Biochemist: What are the two sequences?

Structural biologist: The target is a response regulator from Oligoflexus, possibly just one domain of it: MIASLPYKVAILDDDHFHRKVLERFCERFPWVKPYSFEAPKEALEVIRFERIPIVLVDIHMPGMFGDDVLRHCMALKQGIQAYVITGAENMVIADRCFDLGARIVIRKPVTQEAIEEALMDARVHLDRCNETIKKFARRKMEA

The starting binder is an antibody Fv: VH: QVQLLESGAVLARPGTSVKISCKASGFGFTGYTIHWVKQRPGQGLEWIGGNQPLFNLKMYDPKFQGRVTITADTSTSTVFMELSSLRSEDTAVYYCARSEHTNFPYWGQGTLVTVSS VL: DIQMTQSPSSLSASVGDRVTITCKASQDVGYKASWYQQKPEKAPKSLIYYITNLEDGVPSRFSGSGSGTDYTLTISSLQPEDFATYYCLQSRKPPYTFGGGTKVEIK

Modelled complex:
Amino acid sequence: MIASLPYKVAILDDDHFHRKVLERFCERFPWVKPYSFEAPKEALEVIRFERIPIVLVDIHMPGMFGDDVLRHCMALKQGIQAYVITGAENMVIADRCFDLGARIVIRKPVTQEAIEEALMDARVHLDRCNETIKKFARRKMEA
Amino acid sequence: QVQLLESGAVLARPGTSVKISCKASGFGFTGYTIHWVKQRPGQGLEWIGGNQPLFNLKMYDPKFQGRVTITADTSTSTVFMELSSLRSEDTAVYYCARSEHTNFPYWGQGTLVTVSS
Amino acid sequence: DIQMTQSPSSLSASVGDRVTITCKASQDVGYKASWYQQKPEKAPKSLIYYITNLEDGVPSRFSGSGSGTDYTLTISSLQPEDFATYYCLQSRKPPYTFGGGTKVEIK
């Protein structure tokens, strides 16, 4: 299986208060296990080791801070479903995030509805991947 | 355009309370944290605390814990700081500031609070 | 609490001088060091965040550097409008703490 319920979600946001807001949004979903990080290095280590399949990352431009995290997450090749949160409303920034593998770009201020959309997008994808793998495992056993 | 407009100067007596305001405009109020920063005359900057309005998330420097309350009114996009049991060392300019990526790029003009003995 | 020890507390310099201001944190603050400029009777102005990133509209003569516990603000060629007080800030861990300030004065 790629991942199992409850699905682990990494929240990377260096703002103490905004990170707690994201935690509160995620806590509303009993199928989610959140992991919160303020620092990218710590986040990437835990994402790799715990095989966290869902990442919510707050990106800041011009720092390119979130761009680096997104690039490193995808380099892990763990099937990570990445969702970017940004204060900037700029098509160039959104386009670059999609090129790096983000599935949804969320504009601040973040709403419960936006987080729900992102988490449900990830859940549908992961559930489908897991079901496909279960089908292959059953066929191999029957042979 | 992000703007933070603070309330006017206050003259207060020792032992009383003061409540000052910071009216925000030009951004989604509940999406950001408003902080308060104290500066005594001729002295440096001192963080007091902050309020993130969406879930009423508050944090204060322990030095002010018990005497300060930072509240938010989302209907007016205004953050308040109330400081009680005023002393002469509370004479200062109080700035509100909006955080962004843990820095403070937007500041109010400051509110002078004078505590006369 | 993380303490930020800023030095010098004041300095005198001439227009065109290179000015260096340092902050030493009592523990590692990661990327969460920022710098502010304040002129008399004015609110602080954000100059640098995440150690090295200039805020929009800040002249390129300002630069930041550092890692671990040691952080530096440099003004490569001091201009008349740069005479002000400068503060560092750590925002790694609440309570957020400013350095004591550095007053840059005309020699």

Biochemist: And the site?

Structural biologist: It combines helical residues, including H16, F17, K20, V21, R24 and F25, with loops carrying D14, D15, E38, H60 and M61. Target residues have no prefix, while H: and L: mark the heavy and light chains, each numbered sequentially. All structures and outcomes here are computed estimates, and none has been measured. Each step is compared with the template, the best design so far.

Biochemist: What does T to K at position H:33 do?

Structural biologist: It ranks far lower. H:T33, in CDR-H1, packs against F17, and with lysine there is no reliable pose. A long, charged side chain probably fits poorly against that ring.

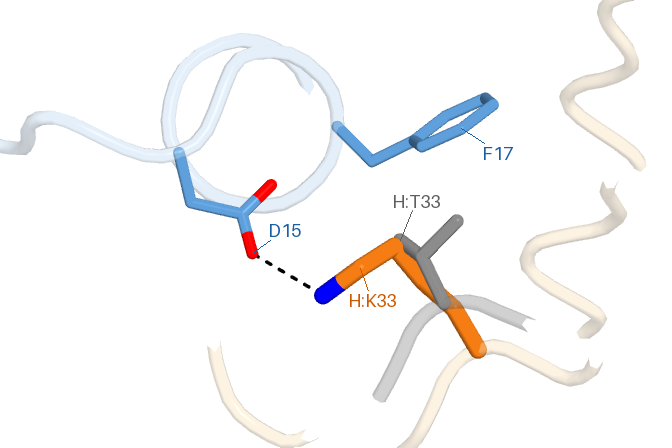
T to K at H:33 near D15 and F17, with the old side chain gray, the new one orange and target residues blue. Here and below, any dashes link polar atoms that lie close in one sampled model; the text goes by what most predictions agree on, which may be fewer bonds.

Biochemist: What about L to E at position H:57 with H to Y at H:101?

Structural biologist: The pair ranks about level with the template. In CDR-H2, glutamate keeps leucine's K20 contact, loses V21 and forms a salt bridge with R24. In CDR-H3, tyrosine still meets H60 and adds hydrogen bonds to D58 and K108. But the pose shifts and some light-chain polar contacts disappear, so gains and losses may cancel.

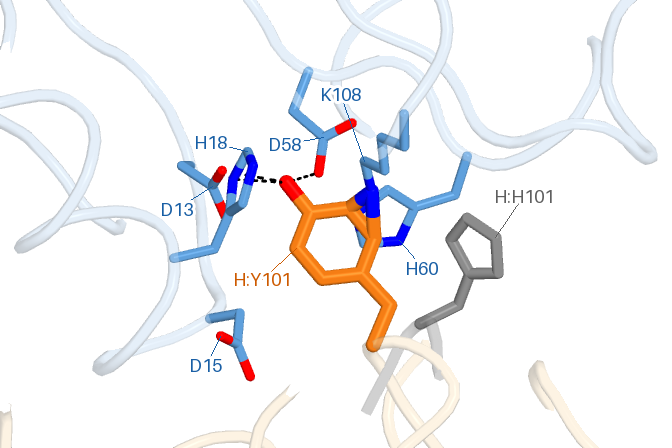
H to Y at H:101 near D58, H60 and K108, with the old binder laid onto the new pose.

Biochemist: And G to D at position H:50?

Structural biologist: That is computed to be strongly unfavorable. This CDR-H2 glycine only grazes F17, and aspartate leaves the pose uncertain. Burying a carboxylate beside an aromatic ring is likely costly.

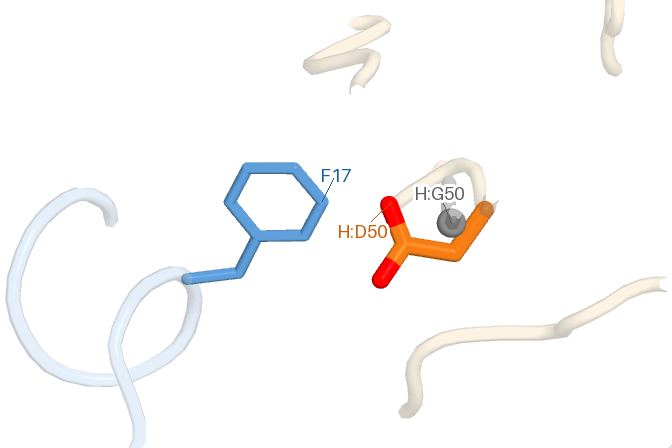
G to D at H:50, beside F17.

Biochemist: Suppose it is G to P at position H:50, plus Y to R at L:49?

Structural biologist: The ranking hardly moves. Proline packs against F17, as does H:W47 now, though H:Q52 lets go of it. In the light framework, arginine loses tyrosine's contact with P62. A compact, nonpolar residue seems tolerable at H:50, but the two effects can't be separated.

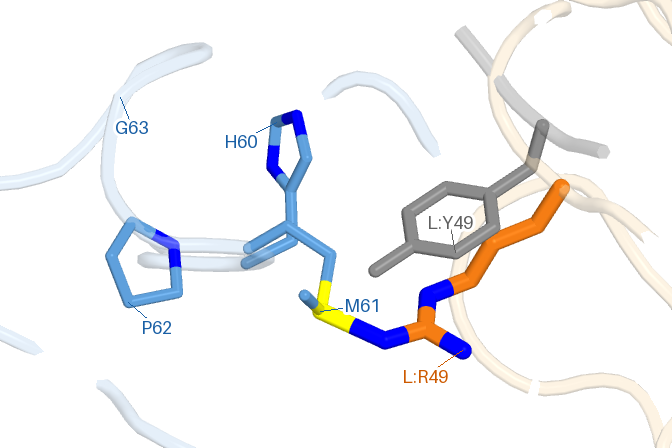
Y to R at L:49, with H60, M61, P62 and G63.

Biochemist: How does P to L at position L:94 fare?

Structural biologist: It ranks higher and becomes the template. Both residues rest against H16 from CDR-L3, so the differences lie around them: the L:R92 backbone hydrogen-bonds to H16, L:Y31 hydrogen-bonds to D14 and H:W47 reaches F17, while L:Y50 stops packing on D14. Removing proline may let the loop settle better.

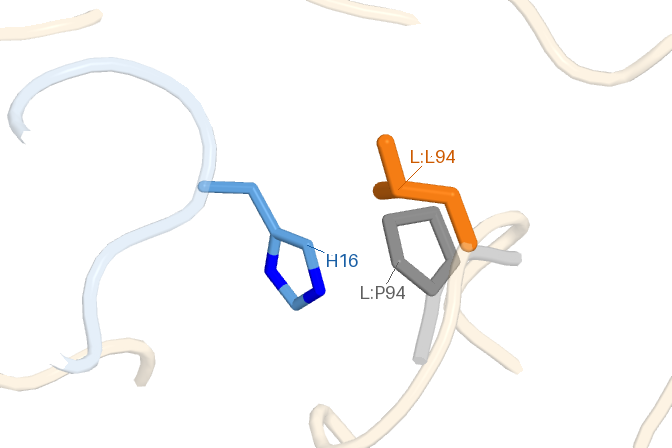
P to L at L:94, beside H16.

Biochemist: What happens with H to R at position H:101?

Structural biologist: Predicted affinity is essentially unchanged. Histidine lies against H60, whereas arginine finds no lasting partner. That contact apparently matters little in this template, which stays.

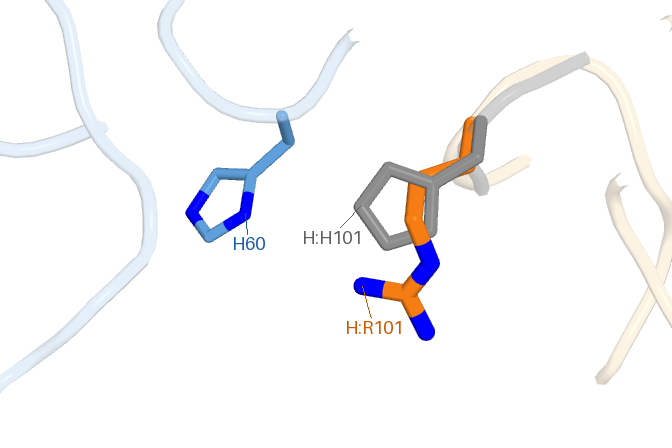
H to R at H:101, with H60.

Biochemist: And L to V at position H:57 together with K to L at L:32?

Structural biologist: Together they are expected to enhance affinity, and both carry forward. Valine keeps K20 and trades V21 for F17. In CDR-L1, leucine still packs on D14 but lacks lysine's hydrogen bond to its backbone. Elsewhere, L:K93 gains a salt bridge with E38, and L:Y96 loses its hold on H16. Fuller coverage of F17 may help, though neither mutation can take the credit alone.

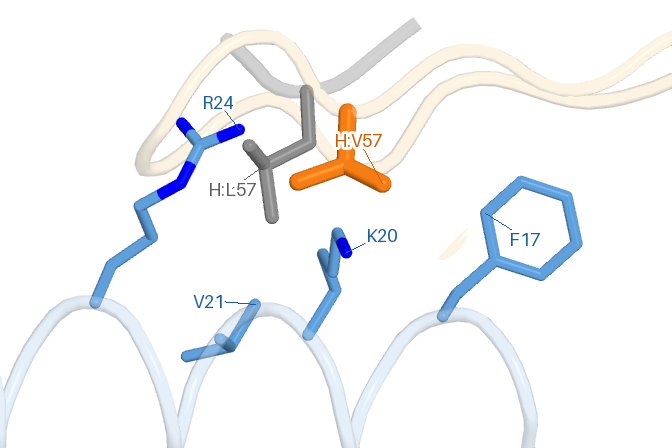
L to V at H:57, among F17, K20, V21 and R24.

Biochemist: What of N to Q at position H:51?

Structural biologist: It is computed to be neutral. Either amide merely brushes F17, and small contact changes elsewhere bring no net gain.

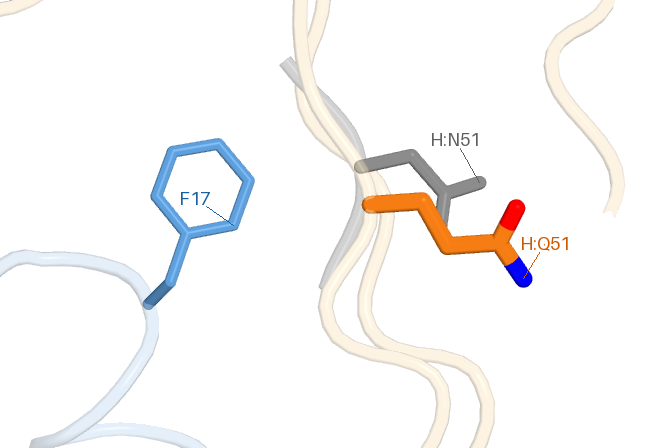
N to Q at H:51, with F17.

Biochemist: How about G to N at position H:50?

Structural biologist: This ranks far below the template. Glycine's light touch on F17 gives way to no dependable pose, as with aspartate. Since asparagine is uncharged and proline seemed tolerated, I infer that this tight spot disfavors polar groups, charged or not.

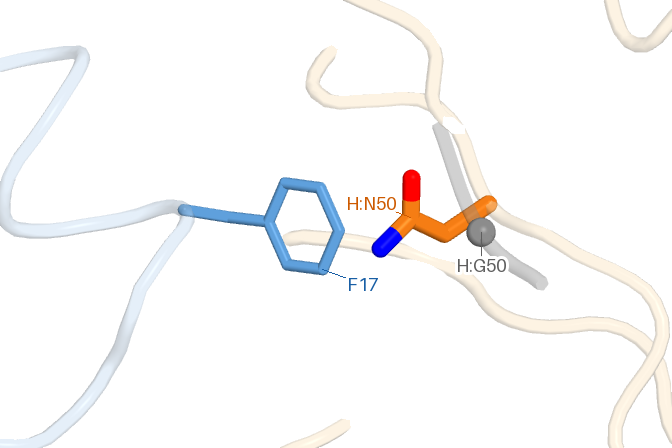
G to N at H:50, beside F17.

Biochemist: What comes of N to Y at position H:103?

Structural biologist: It is computed to be favorable and joins the template. Neither residue makes steady target contact, so direct contacts don't explain it. Nearby, H:H101 gains a hydrogen bond to D14 and packing on D15, while H:T102 leaves D14. Tyrosine may act indirectly by shaping CDR-H3.

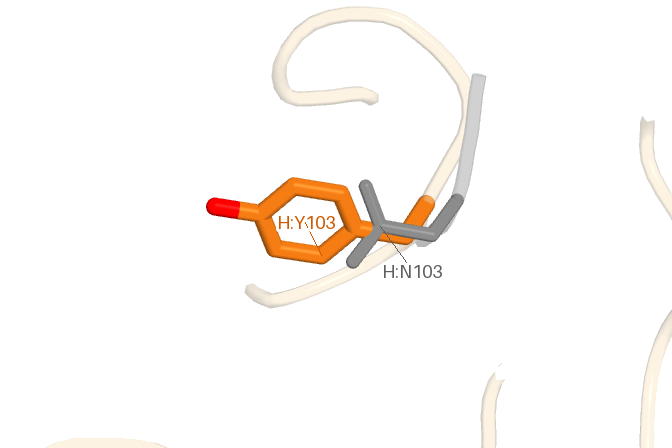
N to Y at H:103, with no target residue close enough to draw.

Biochemist: And N to P at position L:53 with Y to F at L:96?

Structural biologist: They rank about the same as the template. Proline gives this CDR-L2 position a new contact with M61. In CDR-L3, tyrosine skims D15 and H16, and phenylalanine only H16. Both changes look peripheral, and neither is kept.

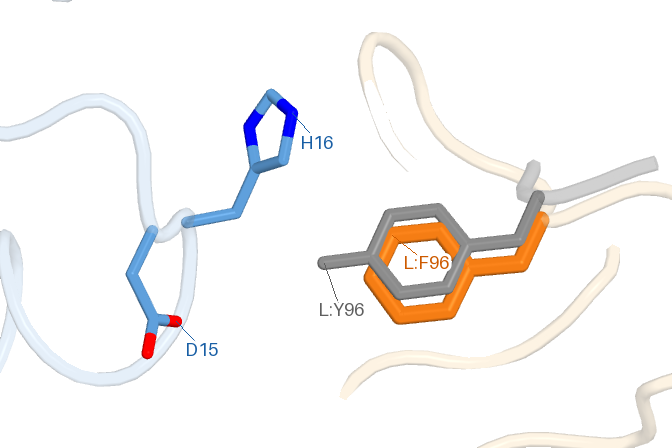
Y to F at L:96, near D15 and H16.

Biochemist: What does K to V at position H:58 give?

Structural biologist: No real change in affinity is expected. Both residues in this CDR-H2 position hardly reach F17, so the charge probably contributes little.

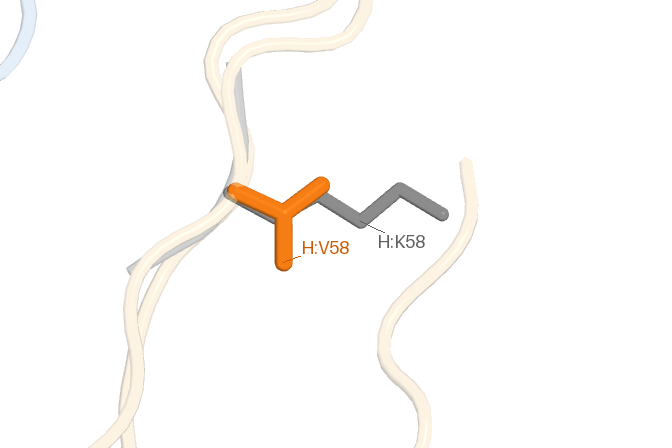
K to V at H:58, with no target residue close enough to draw.

Biochemist: How do L to M at position H:54 and Y to H at L:96 do?

Structural biologist: The combination is computed to be roughly neutral. Methionine keeps leucine's packing on F25 and extends to V21, while histidine stays at the fringe of H16. Either hydrophobic side chain seems to suit F25, and the template stands.

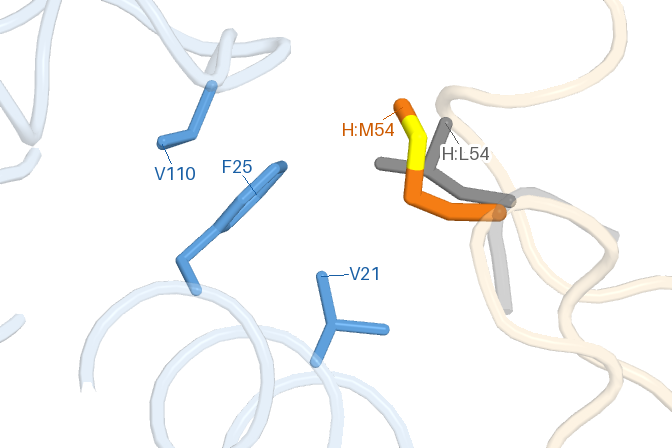
L to M at H:54, with V21, F25 and V110.

Biochemist: And V to Q at position H:57?

Structural biologist: It is expected to reduce affinity sharply. Glutamine retains K20 but loses F17, and H:H101 rearranges, leaving D15. Losing nonpolar contact with the helix is a plausible cause. Glutamate was tolerated here, but it had a salt bridge to R24 and an accompanying mutation.

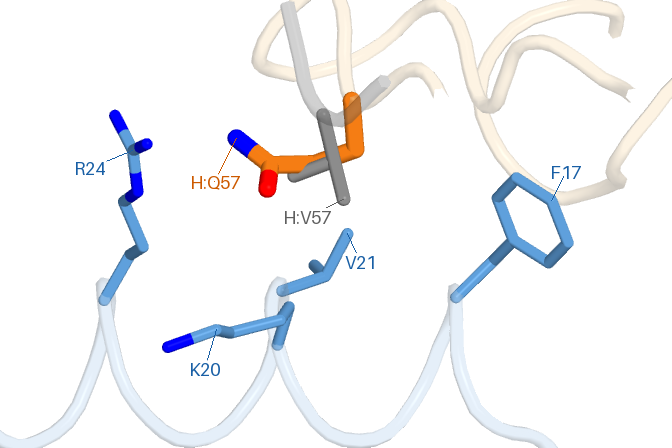
V to Q at H:57, among F17, K20, V21 and R24.

Biochemist: What about H to R at position H:101 with L to I at L:94?

Structural biologist: That pair ranks lower. Arginine exchanges histidine's hydrogen bonds to D14 and H60, and its packing on D15, for salt bridges with D14 and D58, but sits near the like charge of K108. Isoleucine meets H16 as leucine does. Arginine alone was neutral in an earlier template, where histidine did less, so either mutation could be responsible.

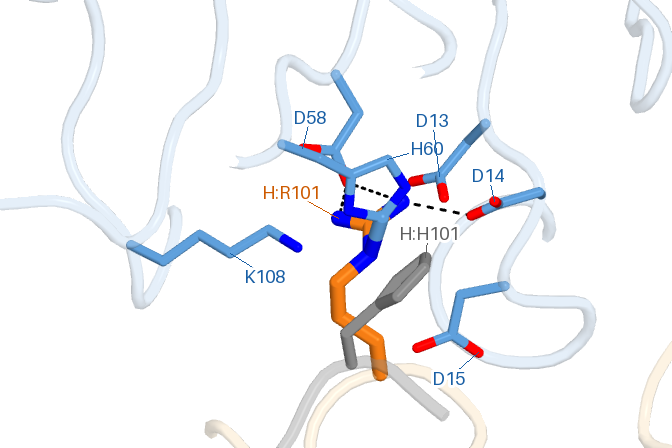
H to R at H:101, near D14, D15, D58, H60 and K108.

Biochemist: Which design is best overall?

Structural biologist: The one carrying H:V57, H:Y103, L:L32 and L:L94. It ranks far higher than the start, with a confidently predicted interface: VH: QVQLLESGAVLARPGTSVKISCKASGFGFTGYTIHWVKQRPGQGLEWIGGNQPLFNVKMYDPKFQGRVTITADTSTSTVFMELSSLRSEDTAVYYCARSEHTYFPYWGQGTLVTVSS VL: DIQMTQSPSSLSASVGDRVTITCKASQDVGYLASWYQQKPEKAPKSLIYYITNLEDGVPSRFSGSGSGTDYTLTISSLQPEDFATYYCLQSRKLPYTFGGGTKVEIK

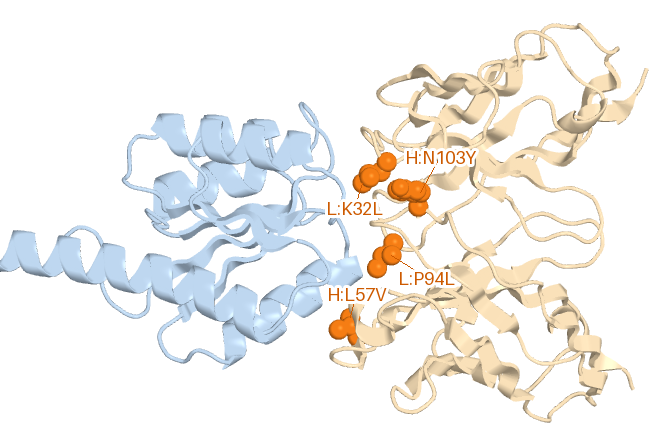
The final complex, target pale blue and binder pale orange, with side chains that differ from the start as orange spheres.

Biochemist: So what does this target want from a binder?

Structural biologist: The predictions favor a snug, uncharged enclosure for F17, formed by H:T33, H:H35, H:W47, H:Q52, H:V57 and H:M59, with glycine at H:50. Hydrophobic H:L54 and aromatic H:F55 cover the helix around F25, and leucine at L:94 suits H16. The acidic loops take polar partners: H:H101 and L:Y31 hydrogen-bond to D14, while L:R92 and L:K93 pair with E38. Leucine at L:32 is favored alongside H:V57, and so is tyrosine at H:103, behind the interface.

They argue against lysine at H:33, aspartate or asparagine at H:50, and glutamine at H:57, all beside F17. Extra contacts or salt bridges do not by themselves improve predicted affinity, particularly when they replace existing interactions.